The target was a multi-ubiquitin domain-containing protein from Mesorhizobium. Its site was a surface of strands and neighboring loops, where aromatic and aliphatic side chains lay among several acidic ones. The binder was a nanobody (VHH). All structures and outcomes here were predictions, with no binding measurements behind them.

Target sequence: MAKEDHPKFSINIDGVHIEATSESMTGAELKQLAAKDQQYQLFLEGHGHDADRQIGDNEAVTLKNGMHFYTVPPATFG

Starting nanobody: EVQLVESGGGLVQPGGSLRLSCAASGFTSDTKSMGWFRQAPGQEREFVALIILSIDVGDYSDSARGRFTISRDNAKNTVYLQMNSLKPEDTGVYFCAASTYGRSTLPENYAYWGQGTQVTVSS

Co-folded model of the target and the binder:
């Protein structure tokens, strides 16, 4: 019974609403959830004046409702 | 309040170039990206290009990639769309828009819109 608690987290990746059922996901898992190529860089948007933060593939993120992420393909600076 | 004013539209022959400008006023830290959308008669607004303001990185629709370049002038809060190798299919009203999302190609995620500037590519 205690193991059936699967909270949902409403997040956004590249402008797409996604419901996640895990409270902790890595950057690689987030990209997979959004059907994005693993070569893309994942960023977590900062709030207000806070800077955006790049999320490593193995870096665990504690999900909260309202988090916004975006991806950047490799070599997009051109 | 964010206000967006587009300019630079006009009539141009196929293969020609135009540079659109979007002057923004009232920019806040809540604005995370700016983009260009276009709309032909009877069509939905179509994503063309965006710029992620925090990292100064542009992204493009498949039809724009390789022909269009989005950039900005930090000093003037102005975003530009350089359009080269224009085709009749590029004809439409081009809208500048601003979003609180860092990256989105969906018009419903853009909170602020300009009035649009007409681009016509015709012989």
């Amino acid at each position: 019974m205690a193991k059936e608690d699967h909270p949902k987290f409403s997040i956004n990746i590249d402008g797409v609403h996604i419901e996640a059922t895990s409270e902790s996901m890595t950057g690689a898992e987030l990209k997979q959830l959004a059907a994005k190529d693993q070569q893309y860089q994942l960023f977590l948007e900062g709030h207000g004046h806070d800077a955006d933060r790049q999320i490593g593939d193995n870096e665990a993120v504690t999900l909260k409702n309202g988090m916004h992420f975006y991806t950047v393909p490799p070599a997009t600076f051109g | 309040e964010v206000q967006l004013v587009e300019s630079g539209g006009g009539l141009v022959q196929p293969g020609g170039s135009l540079r659109l400008s979007c002057a923004a006023s009232g920019f806040t830290s809540d604005t995370k990206s700016m983009g260009w959308f276009r709309q032909a008669p009877g069509q939905e607004r179509e994503f063309v290009a965006l710029i992620i303001l925090s990292i100064d990185v542009g992204d493009y629709s498949d039809s724009a990639r390789g022909r269009f370049t989005i950039s900005r002038d930090n000093a003037k809060n102005t975003v530009y769309l350089q359009m080269n190798s224009l085709k009749p299919e590029d004809t439409g009203v081009y809208f500048c828009a601003a979003s609180t999302y860092g990256r989105s190609t969906l018009p419903e995620n853009y909170a602020y819109w300009g009035q649009g500037t007409q681009v016509t590519v015709s012989s």

Numbering runs sequentially along each chain and follows no antibody scheme. In the starting model, the nanobody's CDR1 used K32 to hydrogen-bond to the backbone of target G46. In CDR2, I52 rested on target Y70, I55 lay against target F43 and Y70, and S54 hydrogen-bonded to target D52 and Y70. CDR3 engaged the site through Y101, G102, R103 and N109. Each round made one or more replacements in the parent, the best nanobody so far, and was judged against it.

Round 1 tried Y101F + G102L in CDR3, and the pair was computed to be strongly unfavorable. In the parent, Y101 lay against target N12 and H68, and the G102 backbone hydrogen-bonded to target E45. The variant could not be placed reliably, so its contacts were unknown. Phenylalanine removed a hydroxyl, while leucine added bulk where there had been no side chain; either could have been responsible.

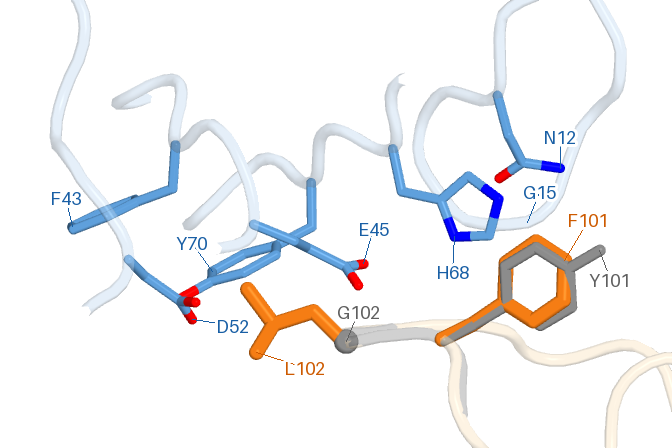
Y101F + G102L overlaid on the parent's pose near target N12, E45 and H68, with old side chains gray, new ones orange and target residues blue. Throughout, dashed lines are the polar contacts of just the one model drawn; a bond that most other predictions lack is treated as absent in the text.

In round 2, S29D + R103Y left the nanobody far less likely to bind, by the model. S29 in CDR1 had only grazed target G48 and H49. R103 in CDR3 had done much more, lying against target D14 and Y70, forming a salt bridge with D14 and sharing a backbone hydrogen bond with G15. No dependable pose emerged, and this pair alone could not apportion the blame.

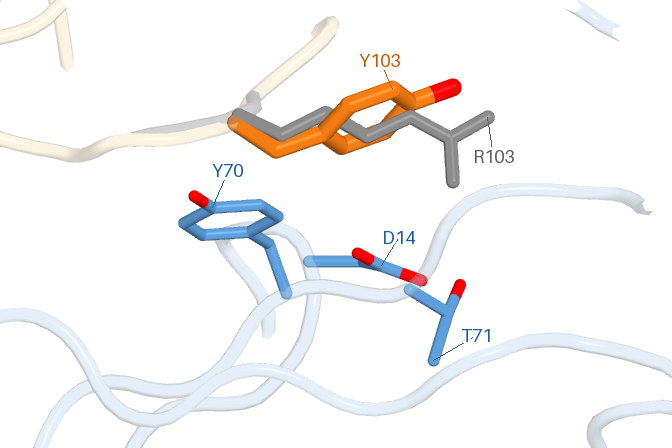
R103Y overlaid on the parent's pose, with target D14, Y70 and T71.

G102I, in round 3, was computed to be highly unfavorable. The glycine's backbone bond to target E45 gave way to a complex too uncertain to interpret. Glycine fits tight spaces and adopts backbone angles that branched residues resist, so isoleucine may have been too bulky or too restrictive for this part of CDR3.

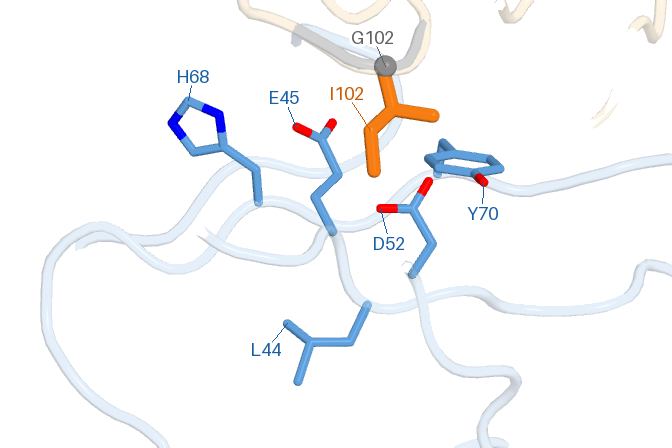
G102I superimposed on the parent's pose among target E45, H68 and Y70.

Round 4 tested R103Y alone, and by the model it made binding much less likely. Again there was no trustworthy pose, so this replacement was enough to reproduce the result of round 2. Tyrosine could not keep the salt bridge to target D14, but its rigid ring might also have fitted poorly beside target Y70. A failed replacement need not mean that the original residue was essential.

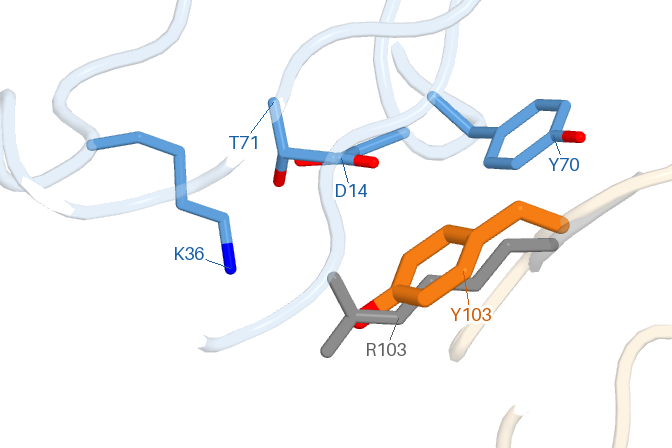
R103Y with target D14, K36, Y70 and T71.

The replacement in round 5, I55L, was computed to be neutral, and the parent was retained. Leucine touched target F43 and Y70 just as isoleucine had, while binder K32 gained a salt bridge to target D52. This aromatic patch apparently accepted either of two equally sized hydrophobic side chains from CDR2.

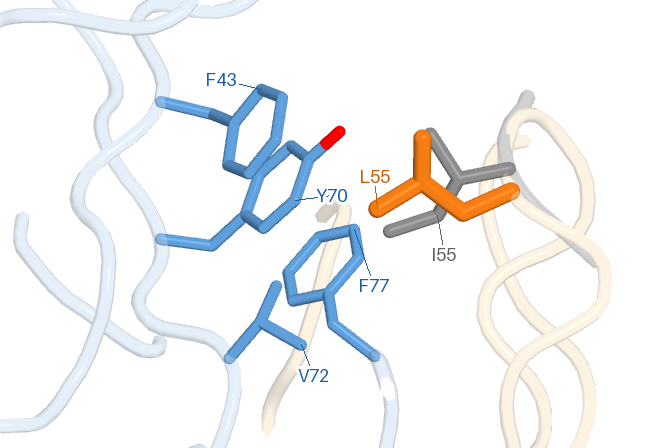
I55L beside target F43, Y70, V72 and F77.

With I52L + Y101R, round 6 produced a design far less likely to bind, by the model. The parent had set I52 against target Y70 and Y101 against target N12 and H68, but the variant found no convincing placement. Altered branching in CDR2 and the exchange of a ring for a flexible cation in CDR3 were both possible causes.

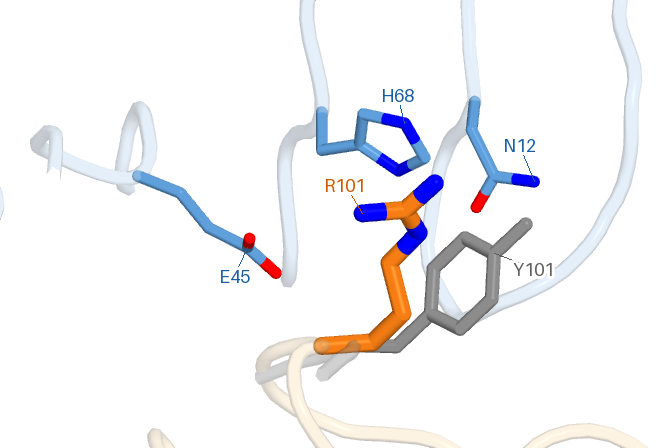
Y101R near target N12, E45 and H68.

Round 7 made the single replacement Y101N, which was computed to be very unfavorable. No reliable pose showed what became of the contacts with target N12 and H68. Asparagine can hydrogen-bond but lacks tyrosine's broad, flat face, which suggested that polarity alone was insufficient at this position.

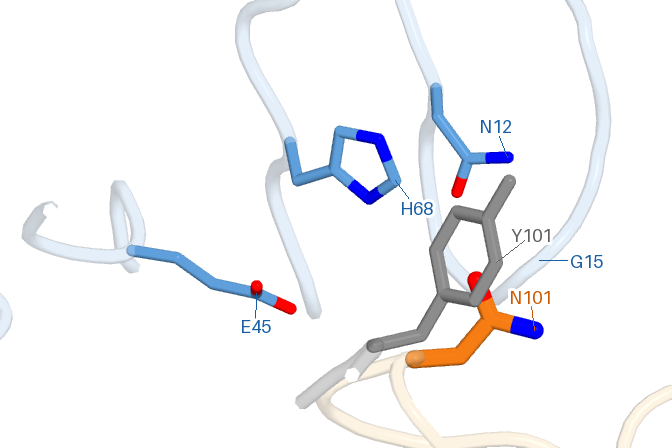
Y101N with target N12, G15, E45 and H68.

After S29D in round 8, the nanobody was about as likely to bind as before, by the model, and the replacement was not kept. Aspartate settled against target G48, where serine had merely brushed G48 and H49. This CDR1 position seemed peripheral enough to tolerate a charge, further implicating R103Y in round 2.

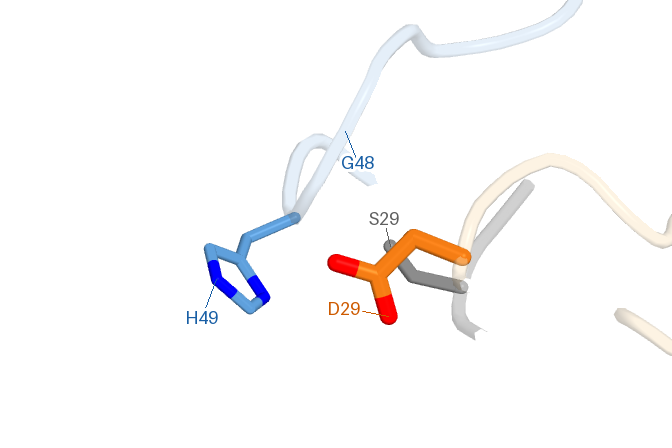
S29D next to target G48 and H49.

Round 9 introduced I55V, and it was computed to be favorable. Valine, one carbon smaller, kept the contact with target F43 but traded Y70 for V72. Binder V57 also came to rest on target V72, and binder K32 lay against target E45 while forming a salt bridge with D52. Binder S54 lost its hydrogen bond to that aspartate. The shorter side chain may have let CDR2 sit more comfortably on the hydrophobic patch. This variant became the parent.

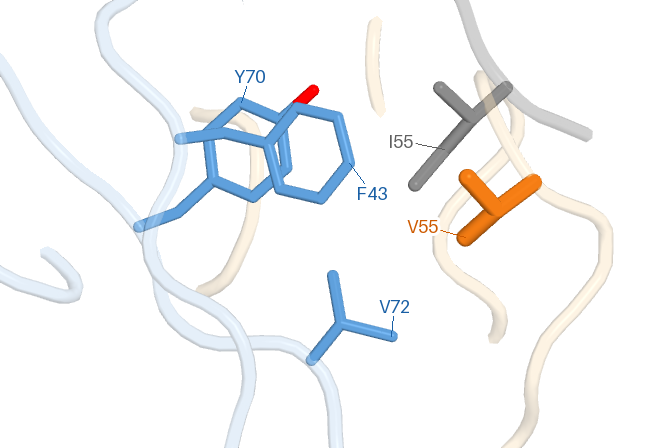
I55V with target F43, Y70 and V72.

By the model, K32T + Y101A made binding far less likely in round 10. K32 had engaged target E45 and D52, and Y101 had covered target N12, G15 and H68. The variant lacked both the positive charge and the ring, and it had no credible pose. The result agreed with earlier losses of Y101 but could not establish the importance of K32.

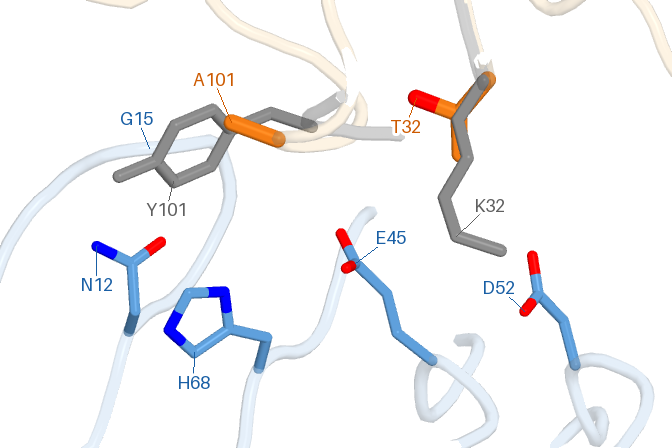
K32T + Y101A overlaid on the parent's pose near target N12, E45, D52 and H68.

In round 11, N109G was computed to be unfavorable. This CDR3 asparagine had hydrogen-bonded to the backbone of target G15, whereas glycine made no lasting contact. An amide side chain is a good partner for exposed loop backbone, and losing that bond, perhaps along with some loop rigidity, plausibly explained the decline.

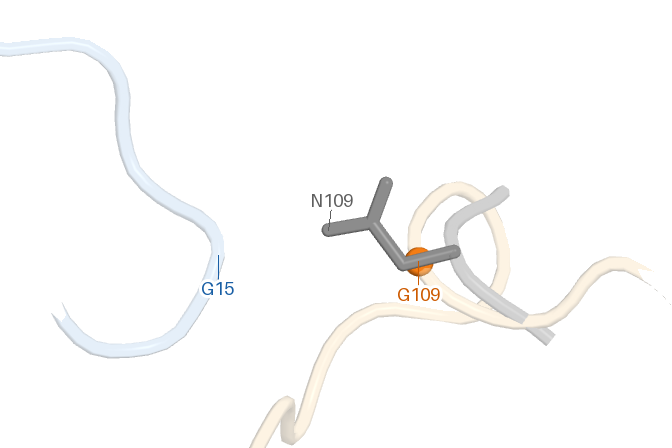
N109G opposite target G15.

Round 12 brought S104R, and the design was much less likely to bind, by the model. The CDR3 serine had lightly touched target D14 and G15, yet arginine found no steady partner despite the nearby acid. The whole pose shifted: binder D59 reached target V72, but binder K32, S54 and V57 lost their contacts with target E45, Y70 and V72, respectively. Serine may have been useful chiefly for being small.

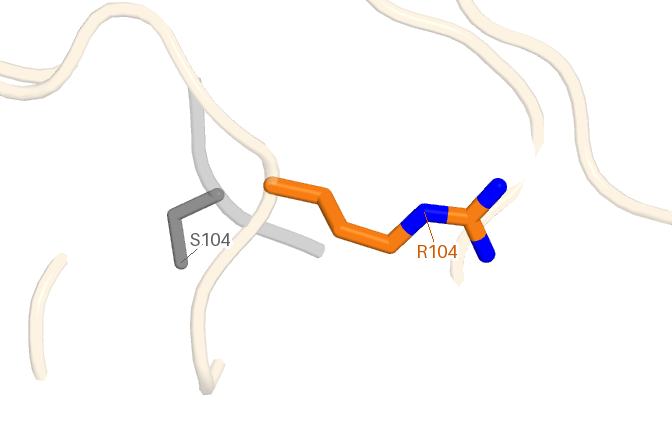
S104R with the parent overlaid on the new pose and no target residue near enough to be drawn.

I52Q, tried in round 13, was computed to be strongly unfavorable. Isoleucine had rested on target Y70 and V72 in this parent, and the glutamine variant could not be positioned with confidence. Burying an amide without hydrogen-bond partners is costly, which probably made glutamine a poor match for this hydrophobic surface.

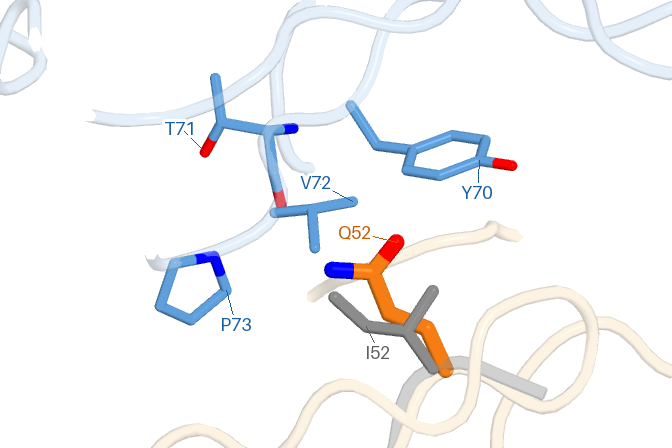
I52Q superimposed on the parent's pose beside target Y70, T71, V72 and P73.

Round 14 tested S104K, which by the model left binding far less likely. In place of serine's glancing contact with target D14 and G15, there was no dependable pose at all. Two long cations had now failed here, suggesting that a nearby carboxylate was of little use without room to approach it.

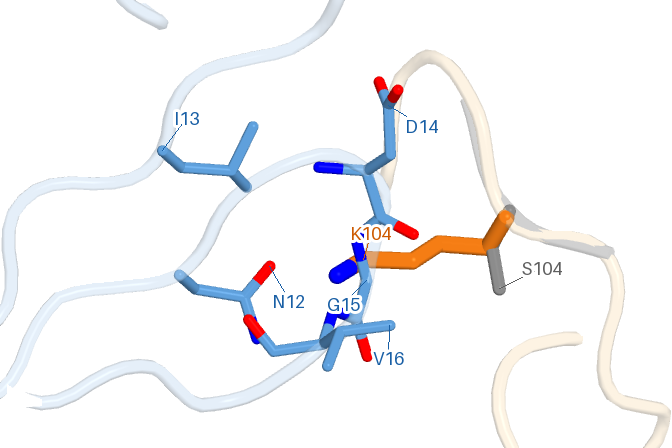
S104K overlaid on the parent's pose along target N12 through V16.

The pair in round 15, S54D + R103H, was computed to be unfavorable. Binder S54 had hydrogen-bonded to target Y70, whereas D54 put a negative charge close to target D52. H103 still touched target D14 and hydrogen-bonded to it, but lacked arginine's salt bridge and its contacts with G15 and Y70. Elsewhere, binder K32 lost target E45 and D52, and binder Y101 lost target H68, although binder D59 gained packing and a hydrogen bond with target Y40. Repulsion between D54 and target D52 was a plausible cause, but neither replacement was tested alone.

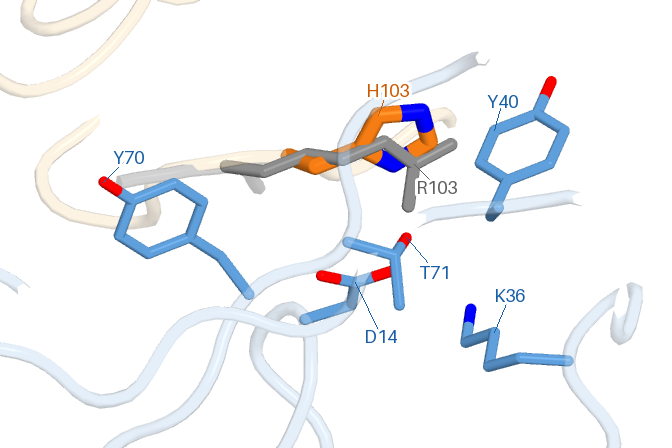
R103H with target D14, K36, Y40 and Y70.

With D59Y in round 16, the nanobody became far less likely to bind, by the model. The CDR2 aspartate had sat against target P73, which tyrosine only skimmed. Aromatic rings often stack well on proline, but this one did not. The small change in contacts did not explain so large a decline.

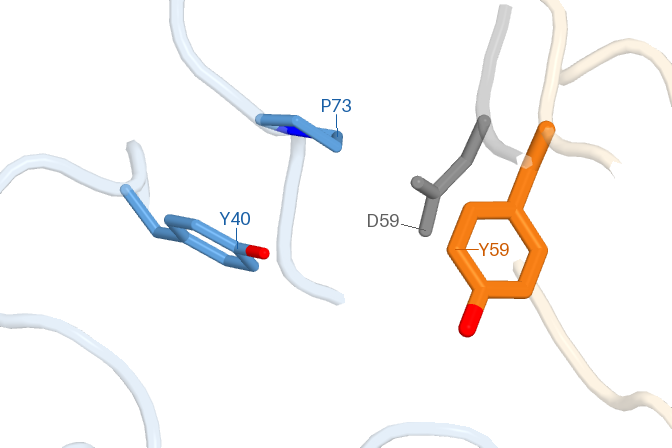
D59Y near target Y40 and P73.

Round 17 combined V55I + T100K and was computed to be unfavorable. Restoring isoleucine reversed the changes of round 9: position 55 returned from target V72 to Y70, binder S54 regained target D52, and binder K32 and V57 lost the contacts they had acquired. In CDR3, T100 had grazed target E45, and K100 only grazed E45 and H68, forming no salt bridge. The reversion seemed the likelier cause, though lysine could have contributed.

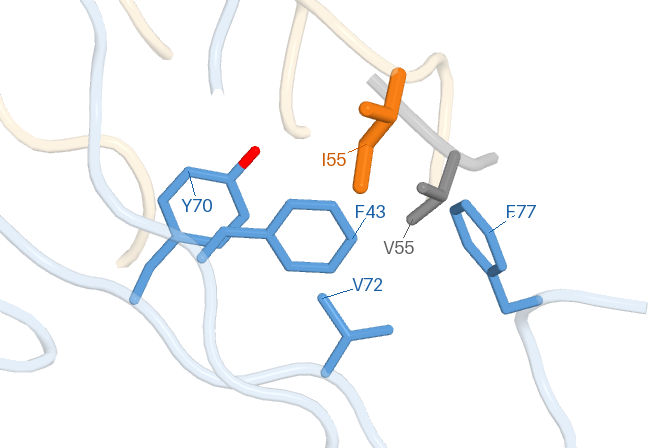
V55I beside target F43, Y70, V72 and F77.

In round 18, R103S made the nanobody more likely to bind, by the model. Serine only brushed target D14, G15, Y70 and T71, giving up arginine's salt bridge and backbone hydrogen bond. However, arginine had also held its positive charge near target K36. Binder D59 now lay against target Y40 and hydrogen-bonded to it, while binder K32 lost its salt bridge to target D52. Relief of repulsion was unlikely to be the whole explanation, since tyrosine had also removed the charge in an earlier parent; serine's small size probably mattered too. The new parent carried I55V + R103S.

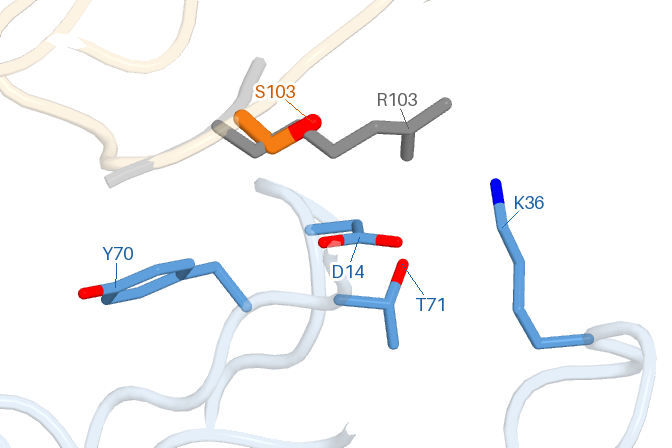
R103S with target D14, K36, Y70 and T71.

Round 19 tried S54K + G102A, a combination computed to be favorable. Position 54 exchanged a hydrogen bond to target Y70 for packing and a salt bridge with target D52, offering an opposite charge where D54 had offered a like one. Position 102 gave up its backbone bond to target E45 and set a methyl group against Y70, apparently fitting where isoleucine had not. Binder K32 formed a salt bridge with target E45, and binder I52 lost contact with target Y70. The credit could not be divided between the replacements, and both were kept.

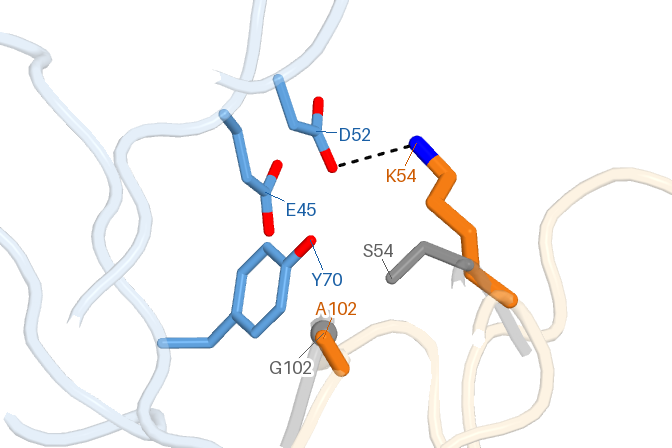
S54K + G102A with target E45, D52 and Y70.

The best design overall thus carried S54K + I55V + G102A + R103S. By the model it was far more likely to bind than the starting nanobody, although its interface was predicted with only moderate confidence.

Final nanobody: EVQLVESGGGLVQPGGSLRLSCAASGFTSDTKSMGWFRQAPGQEREFVALIILKVDVGDYSDSARGRFTISRDNAKNTVYLQMNSLKPEDTGVYFCAASTYASSTLPENYAYWGQGTQVTVSS

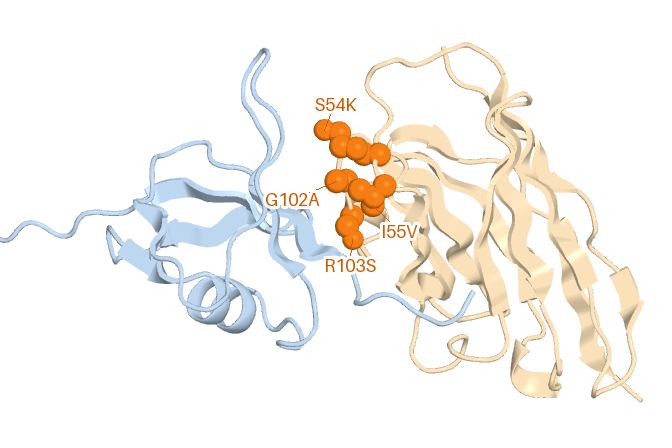
The whole final complex, with the target pale blue, the nanobody pale orange and side chains that differ from the start shown as orange spheres.

Against this target, the predictions favored a CDR2 with compact hydrophobic side chains, I52, V55 and V57, gathered on target V72. Beside them, binder D59 hydrogen-bonded to target Y40 and rested on P73. Positive charges suited places where they could pair directly with acidic loop residues, as binder K32 did with target E45 and binder K54 with target D52, though neither lysine's contribution was isolated. In CDR3, the preferred arrangement had a tyrosine at 101 over target N12 and G15, small residues at 102 through 104, including an alanine against target Y70, and an asparagine at 109 to bond with the backbone of target G15.

The predictions disfavored glutamine at binder position 52, tyrosine at 59 or 103, a large branched residue at 102, long cations at 104, and the loss of Y101 or N109. An acid at 54, facing target D52, was also suspect.